Scientist: The target is a beta-lactamase hydrolase domain-containing protein from Rubrivivax, possibly just one domain of it.

Target sequence: MTEIHRLSPDYAAASHEVGADWAAVAAAGYRSVINHRPDHEDGPRQPTAAEIGERVRALGLAYAHQPVADLGFGADEVQALRELLAALPKPVLAFCRSGRRSTRLYEAVLNGLQPPEAEPEVQWLV

Starting nanobody, numbered sequentially along the chain: QVQLQESGGGLVQAGGSLRLSCAASGRTFSINQMGWFRQAPGKEREFVAAINFKYDFTYDADSVKGRFAISRDNAKNTVYLQMNSLKPEDTAVYYCAASDGTATLEDARNVDYWGQGTQVTVSS

The two are predicted to dock like this:
């Protein structure tokens, strides 16, 4: 299995090289895959999100495509990942080209979820 | 309001197949997820499978993985549960479920609408 960086019990990030063996991803206990790569980012050798989805779903994993073009993502992308994580079976493996976008996006989700020392409102847990 | 109508239940021998259907009617434009639960006699209602329309993915319980598949028609008002390699322990009433939200249907508290149920009986 390609190197996988566990960022929490619920979420891990990896480079696109994790796709060399989706069966190993399933055997490692992941229940869902998020593909953060836009299609055609690296030309014709890059499998499309649809092609990857067919392979991943055939192994019994949930699969979502949330393309994130670069590290300049904003609040909309952070909220979309938050909603995906509330919906998808855990643990989730996310990937992009190097894993950096998948990592930084999740770090942004976590920053928004810190316990509310400054926000004393009742928190809803998903 | 949303109404859900299941069909396709029945009696089948172990190893056989059935296909359940669930048709949604009413205010269906707000539905973001549809899925299936089941309840065997004397047991709690348990999650089987769901499809999330907003993010276009499916997920299922470990007990049915590889044997059951959820799908929808292109009109978005009907979902199906293809049930293969049926076992006696799959015997239950199967309920269609739907939600206006996107949070996982593995937690039944996220279900907004329930169907009436259809009986599936698997004999040995």
């Amino acid at each position: 299995m390609t190197e996988i960086h566990r960022l929490s019990p619920d979420y891990a990030a990896a480079s696109h090289e994790v796709g060399a063996d989706w069966a190993a991803v399933a055997a490692a206990g992941y229940r869902s895959v998020i593909n953060h790569r836009p299609d055609h980012e690296d030309g014709p050798r890059q499998p499309t999100a649809a092609e990857i989805g067919e392979r991943v779903r055939a192994l019994g994993l949930a699969y979502a495509h949330q393309p994130v073009a670069d590290l300049g993502f904003g609040a909309d992308e952070v909220q979309a990942l938050r909603e995906l994580l509330a919906a998808l079976p855990k643990p989730v493996l996310a990937f992009c080209r190097s894993g950096r976008r998948s990592t930084r996006l999740y770090e942004a989700v976590l920053n928004g979820l810190q316990p509310p020392e400054a926000e004393p409102e009742v928190q809803w847990l998903v | 309001q949303v109404q859900l109508q299941e069909s396709g239940g029945g009696l089948v021998q172990a190893g056989g197949s059935l296909r359940l259907s669930c048709a949604a009617s009413g205010r269906t434009f707000s539905i973001n997820q549809m899925g299936w639960f089941r309840q065997a006699p004397g047991k709690e209602r348990e999650f089987v499978a769901a499809i999330n329309f907003k993010y276009d993915f499916t997920y299922d319980a470990d007990s049915v993985k590889g044997r059951f598949a959820i799908s929808r028609d292109n009109a978005k008002n009907t979902v199906y549960l293809q049930m293969n390699s049926l076992k006696p322990e799959d015997t239950a009433v199967y309920y269609c479920a739907a939600s206006d939200g996107t949070a996982t249907l593995e937690d039944a508290r996220n279900v907004d609408y329930w169907g009436q149920g259809t009986q599936v009986t698997v004999s040995s």

Colleague: All the structures and binding effects here are computational predictions; none is a laboratory measurement.

Scientist: For the first step, what's the verdict on p.Phe57Trp in the binder's CDR2?

Colleague: Strongly unfavourable, with much weaker predicted binding. Phe57 rests against the target's Ala87 and Leu88, whereas the tryptophan variant has no reliable pose. That hydrophobic patch may suit a single ring but lack room for two fused ones. We keep the starting design as the parent.

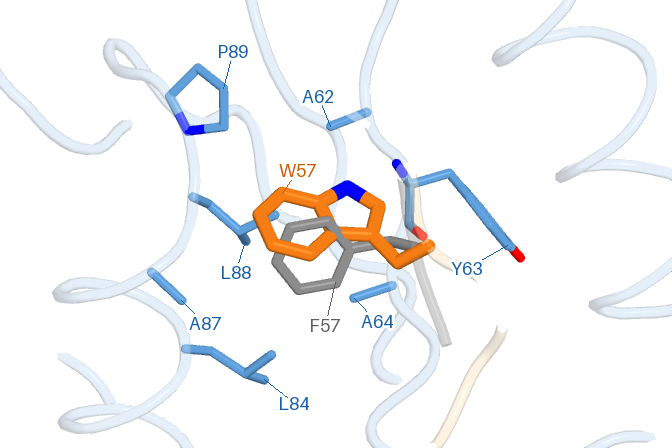
Binder p.Phe57Trp on the parent's pose near target Leu84, Ala87 and Leu88, with the old side chain gray, the new one orange and target residues blue. These views use one predicted model apiece and draw its polar contacts as dashes; the text goes by what most predictions agree on, which may be fewer bonds.

Scientist: Compare p.Glu106Trp, in CDR3, with the parent: which binds more tightly?

Colleague: The parent, by a wide predicted margin. Glu106 only grazes the target's Pro89, yet with tryptophan there the complex can't be placed with confidence. That light contact doesn't explain so large a loss, though added bulk or the missing charge could matter.

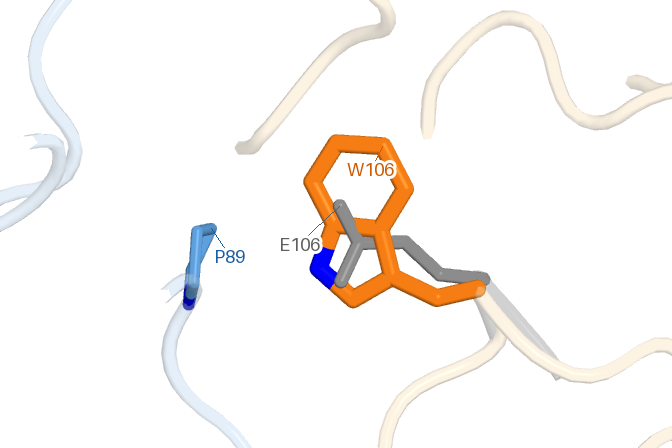
Binder p.Glu106Trp overlaid on the parent's pose beside target Pro89.

Scientist: Does p.Gln33Asn, in CDR1, outperform the parent?

Colleague: Yes, it's predicted to bind better. The mutation keeps the amide and shortens the side chain by one carbon. Neither residue touches the target consistently, so the contacts don't account for the gain. This variant becomes the parent.

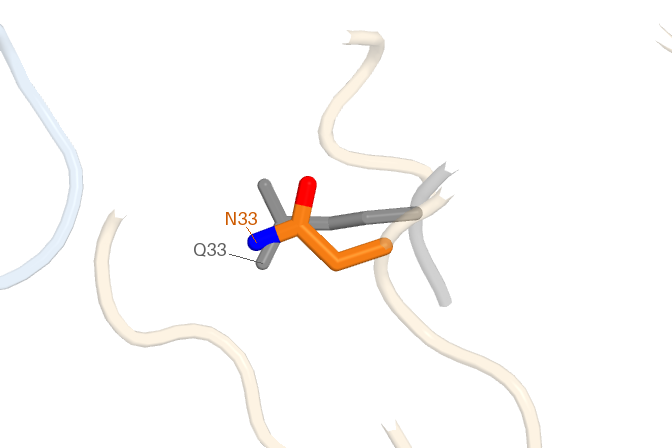
Binder p.Gln33Asn, with no target residue near enough to draw.

Scientist: So if I introduce p.Tyr55Gln in CDR2, does binding go down?

Colleague: Yes, predicted binding drops sharply. Tyr55 lies against Ala80, Glu83 and Leu84 on a target helix and hydrogen bonds to Glu83. Glutamine can also donate a hydrogen bond, but it gives no dependable pose, perhaps because it lacks the broad ring that covers those residues. Tyrosine stays.

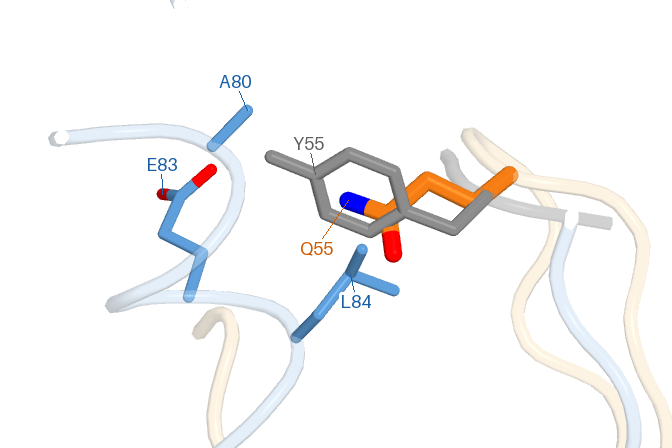
Binder p.Tyr55Gln placed on the parent's pose, with target Ala80, Glu83 and Leu84.

Scientist: Assuming a variant with p.Ala103Leu and p.Glu106Leu in CDR3 were built, would it beat the parent?

Colleague: Probably not; it's predicted to fall short. In this parent, Ala103 brushes the target's Ala86 and Ala87, and Glu106 forms a salt bridge with the target's Arg31. In the variant the pose shifts: Leu103 meets target Gln79 and Glu83, while Leu106 meets Ala86 and Ala87.

The binder's Tyr55 gains contacts with target His65 and Gln66, including a backbone hydrogen bond to His65, but loses hold of Glu83. The salt bridge from binder Lys54 to Glu83 goes too. The new contacts seem not to repay the lost polar ones, though neither mutation can be singled out. Both are dropped.

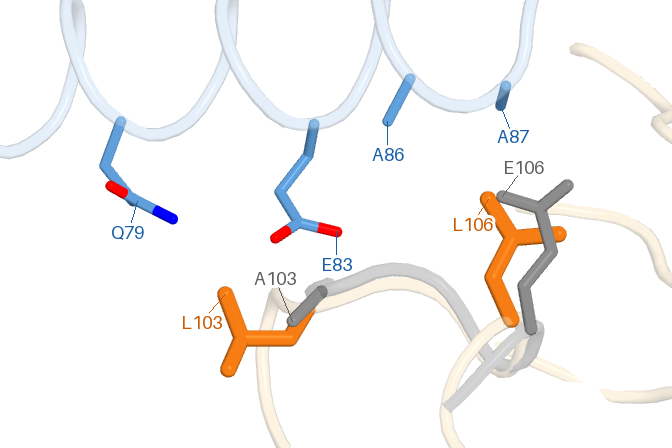
Binder p.Ala103Leu and p.Glu106Leu, with the parent laid onto the new pose near target Gln79, Glu83, Ala86 and Ala87.

Scientist: What's the verdict on p.Thr102His, also in CDR3?

Colleague: Favourable: predicted binding improves. Thr102 hardly reaches the target's Glu83 and Ala87. Histidine sits against Glu83 and hydrogen bonds to it, while its backbone bonds to that of Ala87. The binder's Thr104 also gains a hydrogen bond to the Ala87 backbone. A longer side chain that can donate to a carboxylate plausibly suits this spot. His102 joins Asn33 in the parent.

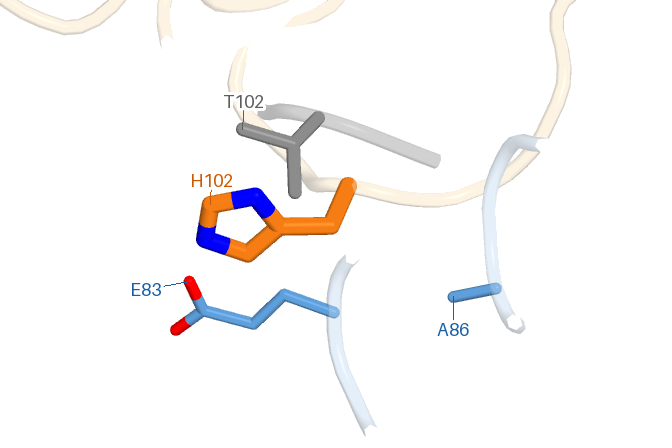
Binder p.Thr102His with target Glu83 and Ala86.

Scientist: Compare p.Ala103Pro, next door, with that parent. Which binds more tightly?

Colleague: The parent is predicted to, by far. Ala103 makes only glancing contact with the target's Ala86 and Ala87, but proline leaves no convincing pose. It restricts the backbone and removes an amide hydrogen, so it may distort the stretch between the binder's His102 and Thr104, both of which hydrogen bond to the target.

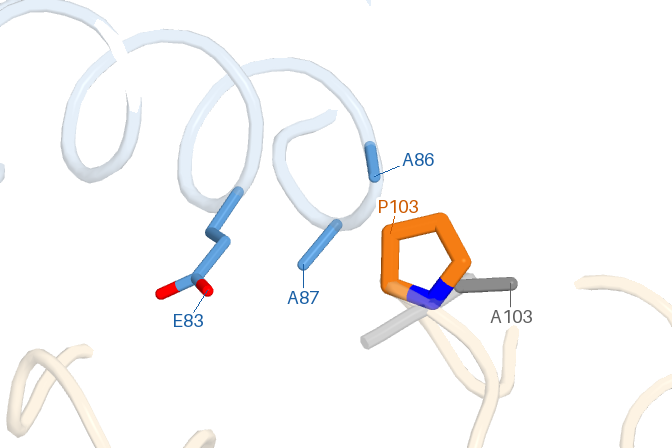
Binder p.Ala103Pro superimposed on the parent's pose near target Glu83, Ala86 and Ala87.

Scientist: Does combining p.Thr58Asn in CDR2 with p.Thr104Gly in CDR3 outperform the parent?

Colleague: Yes, in the prediction it does. Binder position 58 just skims the target's Ala62 with either side chain. Gly104 keeps the backbone hydrogen bond to target Ala86, but gives up threonine's packing and hydrogen bond with Ala87. The binder's His102 loses its backbone bond to Ala87 as well.

Those losses don't explain an improvement. Glycine might let the loop settle more comfortably, but the credit can't be divided between the mutations. Both are carried forward.

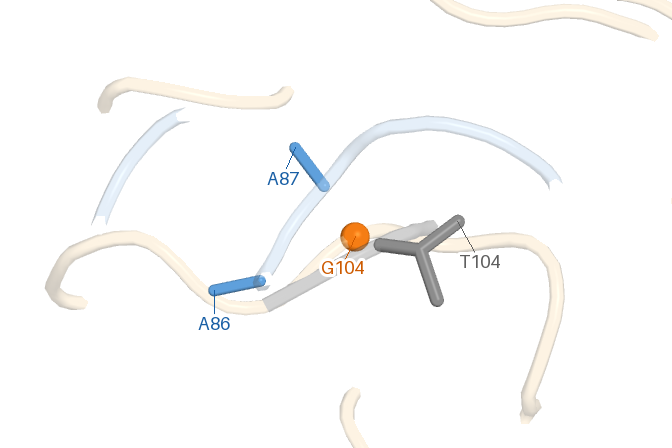
Binder p.Thr104Gly with target Ala86 and Ala87.

Scientist: If I introduce p.Tyr55Asn and p.Phe57Met together, does binding go down?

Colleague: Yes, it's expected to fall steeply. In the parent, Tyr55 covers the target's Ala80, Glu83 and Leu84, and Phe57 covers Leu84, Ala87 and Leu88. Replacing them with a short amide and a flexible chain leaves no trustworthy pose. The two rings probably form one continuous packing surface, though either mutation could be responsible. Neither is kept.

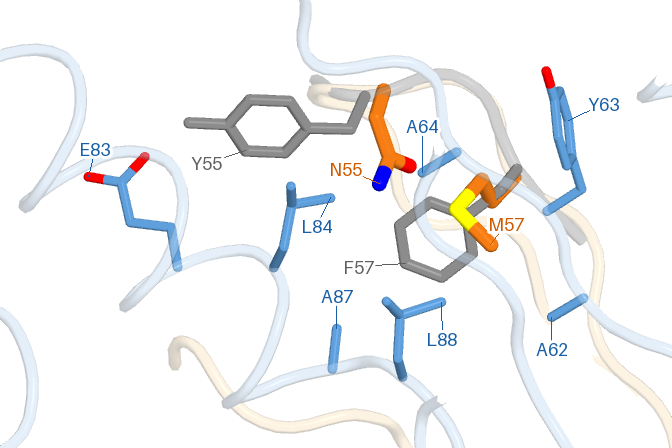
Binder p.Tyr55Asn and p.Phe57Met on the parent's pose, near target Glu83, Leu84, Ala87 and Leu88.

Scientist: Would a variant carrying p.Tyr55Arg and p.Gly104Leu beat the parent if it were built?

Colleague: Probably not; its predicted binding is far weaker. No clear pose emerges to replace Tyr55's packing and hydrogen bond or Gly104's backbone bond to target Ala86. Arginine could in principle pair with the target's Glu83, but it lacks the aromatic ring, and leucine could crowd a close backbone approach. The effects can't be separated, and the parent stands.

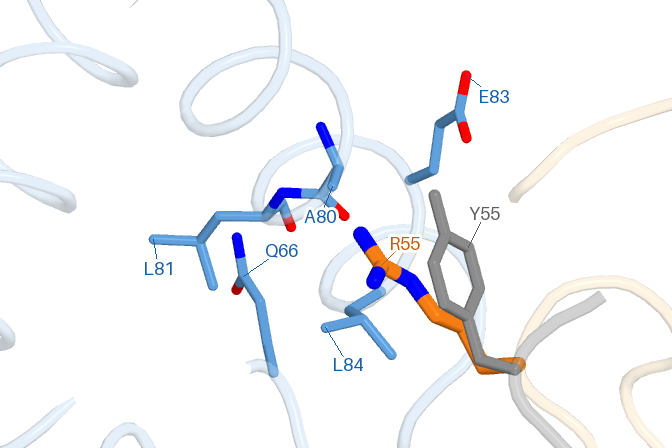
Binder p.Tyr55Arg laid onto the parent's pose, with target Gln66, Ala80, Glu83 and Leu84.

Scientist: What's the verdict on p.Tyr59Gly in CDR2 with p.Ala103Met in CDR3?

Colleague: Very unfavourable, with a large predicted loss. Tyr59 leans on the target's Pro89 and Ala103 lightly touches its Ala86, but the variant's placement is uncertain. Aromatic rings pack well against proline, and glycine removes that surface entirely. Methionine also adds bulk within CDR3, so either could be at fault. We keep neither.

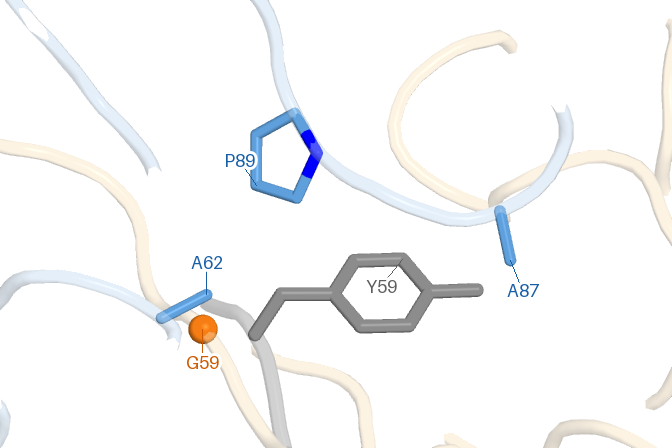
Binder p.Tyr59Gly with target Ala62, Ala87 and Pro89.

Scientist: Between p.Tyr55Trp and the parent, which binds more tightly?

Colleague: The parent, according to the prediction. Tryptophan still packs against the target's Ala80 and Leu84 and reaches Gln66, but it loses both of tyrosine's interactions with Glu83, the packing and the hydrogen bond. The loss is milder than with glutamine. That suggests a ring helps hold the pose, while tyrosine's shape and hydroxyl add the link to Glu83.

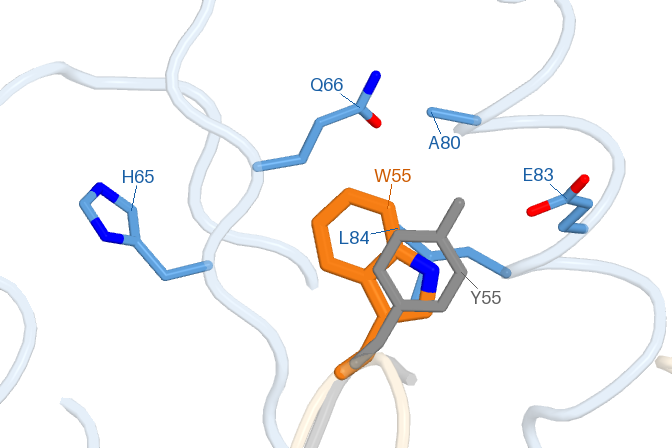
Binder p.Tyr55Trp among target His65, Gln66, Ala80, Glu83 and Leu84.

Scientist: Does p.Tyr55Ile outperform the parent?

Colleague: No, it's predicted to underperform badly. Tyrosine's contacts with the target's Ala80, Glu83 and Leu84 give way to no well-defined pose. Isoleucine is hydrophobic, but it's short, branched and unable to hydrogen bond through its side chain, so hydrophobicity alone appears insufficient.

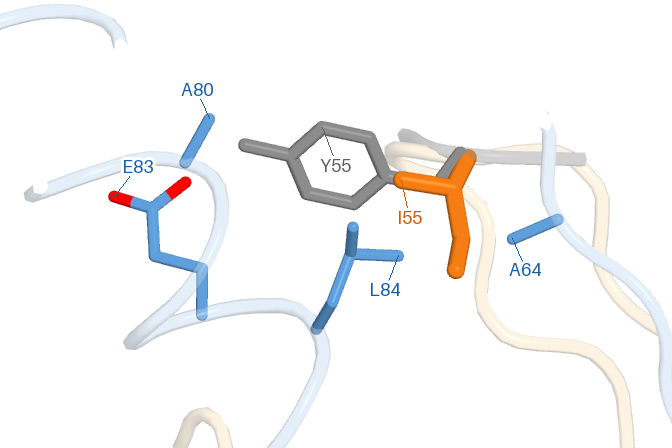
Binder p.Tyr55Ile overlaid on the parent's pose near target Ala64, Ala80, Glu83 and Leu84.

Scientist: So if I introduce p.His102Val, does binding go down?

Colleague: Yes, it drops in the model. Valine still touches the target's Glu83 but can't make histidine's hydrogen bond. Threonine, similar in size to valine, also lacked that bond and fared worse than histidine. Both comparisons suggest this position needs a donor with enough reach, so His102 stays.

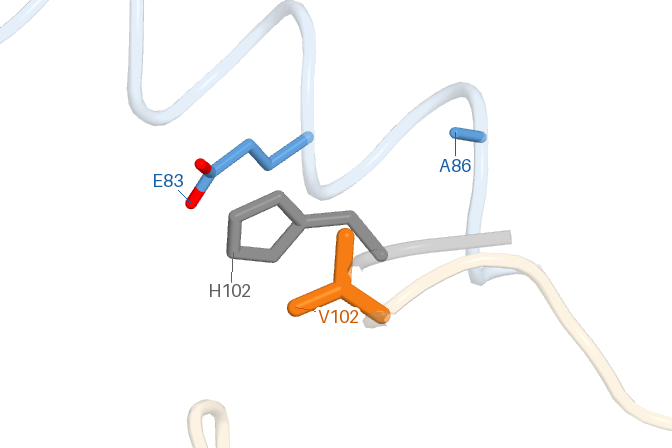
Binder p.His102Val beside target Glu83 and Ala86.

Scientist: Assuming we built p.Asn33Arg together with p.His102Asn, would that beat the parent?

Colleague: Probably not; it's predicted to fall far short. In this parent, Asn33 grazes the target's Ala87 and His102 bonds to its Glu83. The variant adopts a different pose, in which Arg33 forms salt bridges with target Asp76 and Glu83 and packs against the latter. Asn102 touches Asp76 instead of Glu83. New salt bridges apparently don't make up for leaving the parent's arrangement, whichever mutation drives the move. Both are set aside.

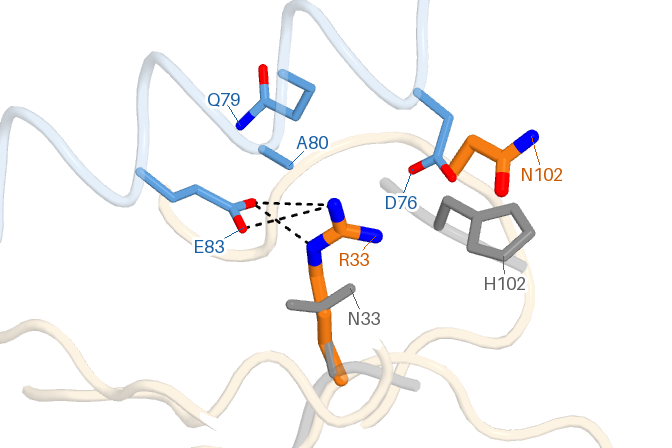
Binder p.Asn33Arg and p.His102Asn, with the parent laid onto the new pose near target Asp76, Gln79, Ala80 and Glu83.

Scientist: And the verdict on p.Asn33Glu with p.Gly104Leu?

Colleague: Unfavourable, with far weaker computed binding. The parent has Asn33 just touching target Ala87 and Gly104 bonded to the backbone of target Ala86; the variant has no credible pose. Glutamate might be repelled by the acidic helix, or leucine might obstruct the backbone contact. Leu104 appears in two poor variants, but always with another mutation, so its role is unproven. The parent is unchanged.

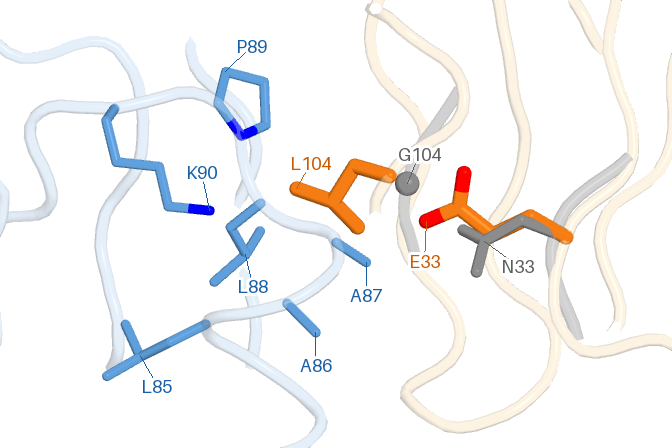
Binder p.Asn33Glu and p.Gly104Leu on the parent's pose, near target Ala86, Ala87, Leu88 and Pro89.

Scientist: Compare p.Tyr55Leu with the parent: which binds more tightly?

Colleague: The parent, with a large predicted advantage. Like isoleucine, leucine yields no reliable pose. It presumably can't reproduce tyrosine's flat face across the target's Ala80, Glu83 and Leu84, and it has no hydroxyl to offer Glu83.

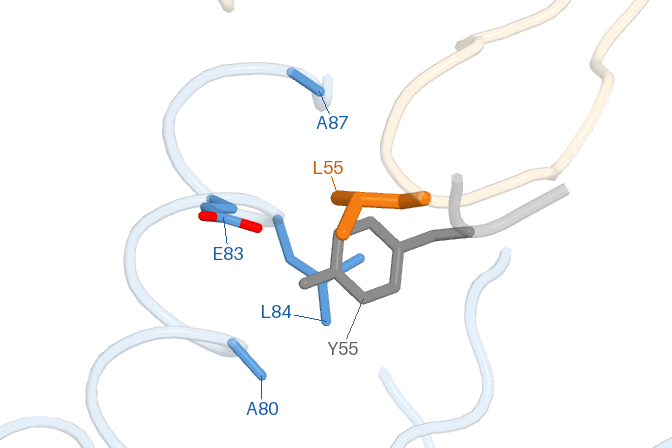
Binder p.Tyr55Leu with target Ala80, Glu83, Leu84 and Ala87.

Scientist: Which design comes out best overall?

Colleague: The one carrying p.Gln33Asn, p.Thr58Asn, p.Thr102His and p.Thr104Gly. It's predicted to bind far better than the starting nanobody, with a confidently modelled interface.

Final sequence: QVQLQESGGGLVQAGGSLRLSCAASGRTFSINNMGWFRQAPGKEREFVAAINFKYDFNYDADSVKGRFAISRDNAKNTVYLQMNSLKPEDTAVYYCAASDGHAGLEDARNVDYWGQGTQVTVSS

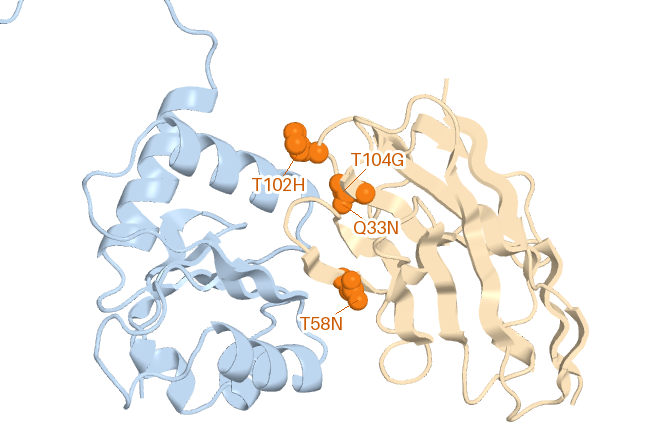
The whole final complex, with the target pale blue, the binder pale orange and side chains that differ from the start shown as orange spheres.

Scientist: So what does this target want from a binder?

Colleague: The predictions favour surrounding the target's Glu83 with polar partners: a salt bridge from binder Lys54 and hydrogen bonds from Tyr55 and His102. Beside it, they favour aromatic rings, with Tyr55 over target Ala80 and Leu84, Phe57 over Leu84, Ala87 and Leu88, and Tyr59 against Pro89. Position 55 has the strongest evidence, since no replacement matches tyrosine.

The binder's Gly104 bonds backbone to backbone with target Ala86, its acidic Glu106 pairs with target Arg31 and touches Pro89, and its framework Lys65 bonds to the backbone of target Gly60. Asparagine is favoured over glutamine at binder position 33, for reasons the contacts leave open, while Asn58 and Gly104 are supported only as a pair.

The predictions argue against tryptophan at binder positions 57 or 106, proline at 103, and losing the hydrogen bond from 102. Large side chains at 103 or 104 and charges at 33 also look risky, though they appear only in combinations. Above all, the modelled interface favours keeping its rings and its Glu83 partners in place over gaining contacts in another pose.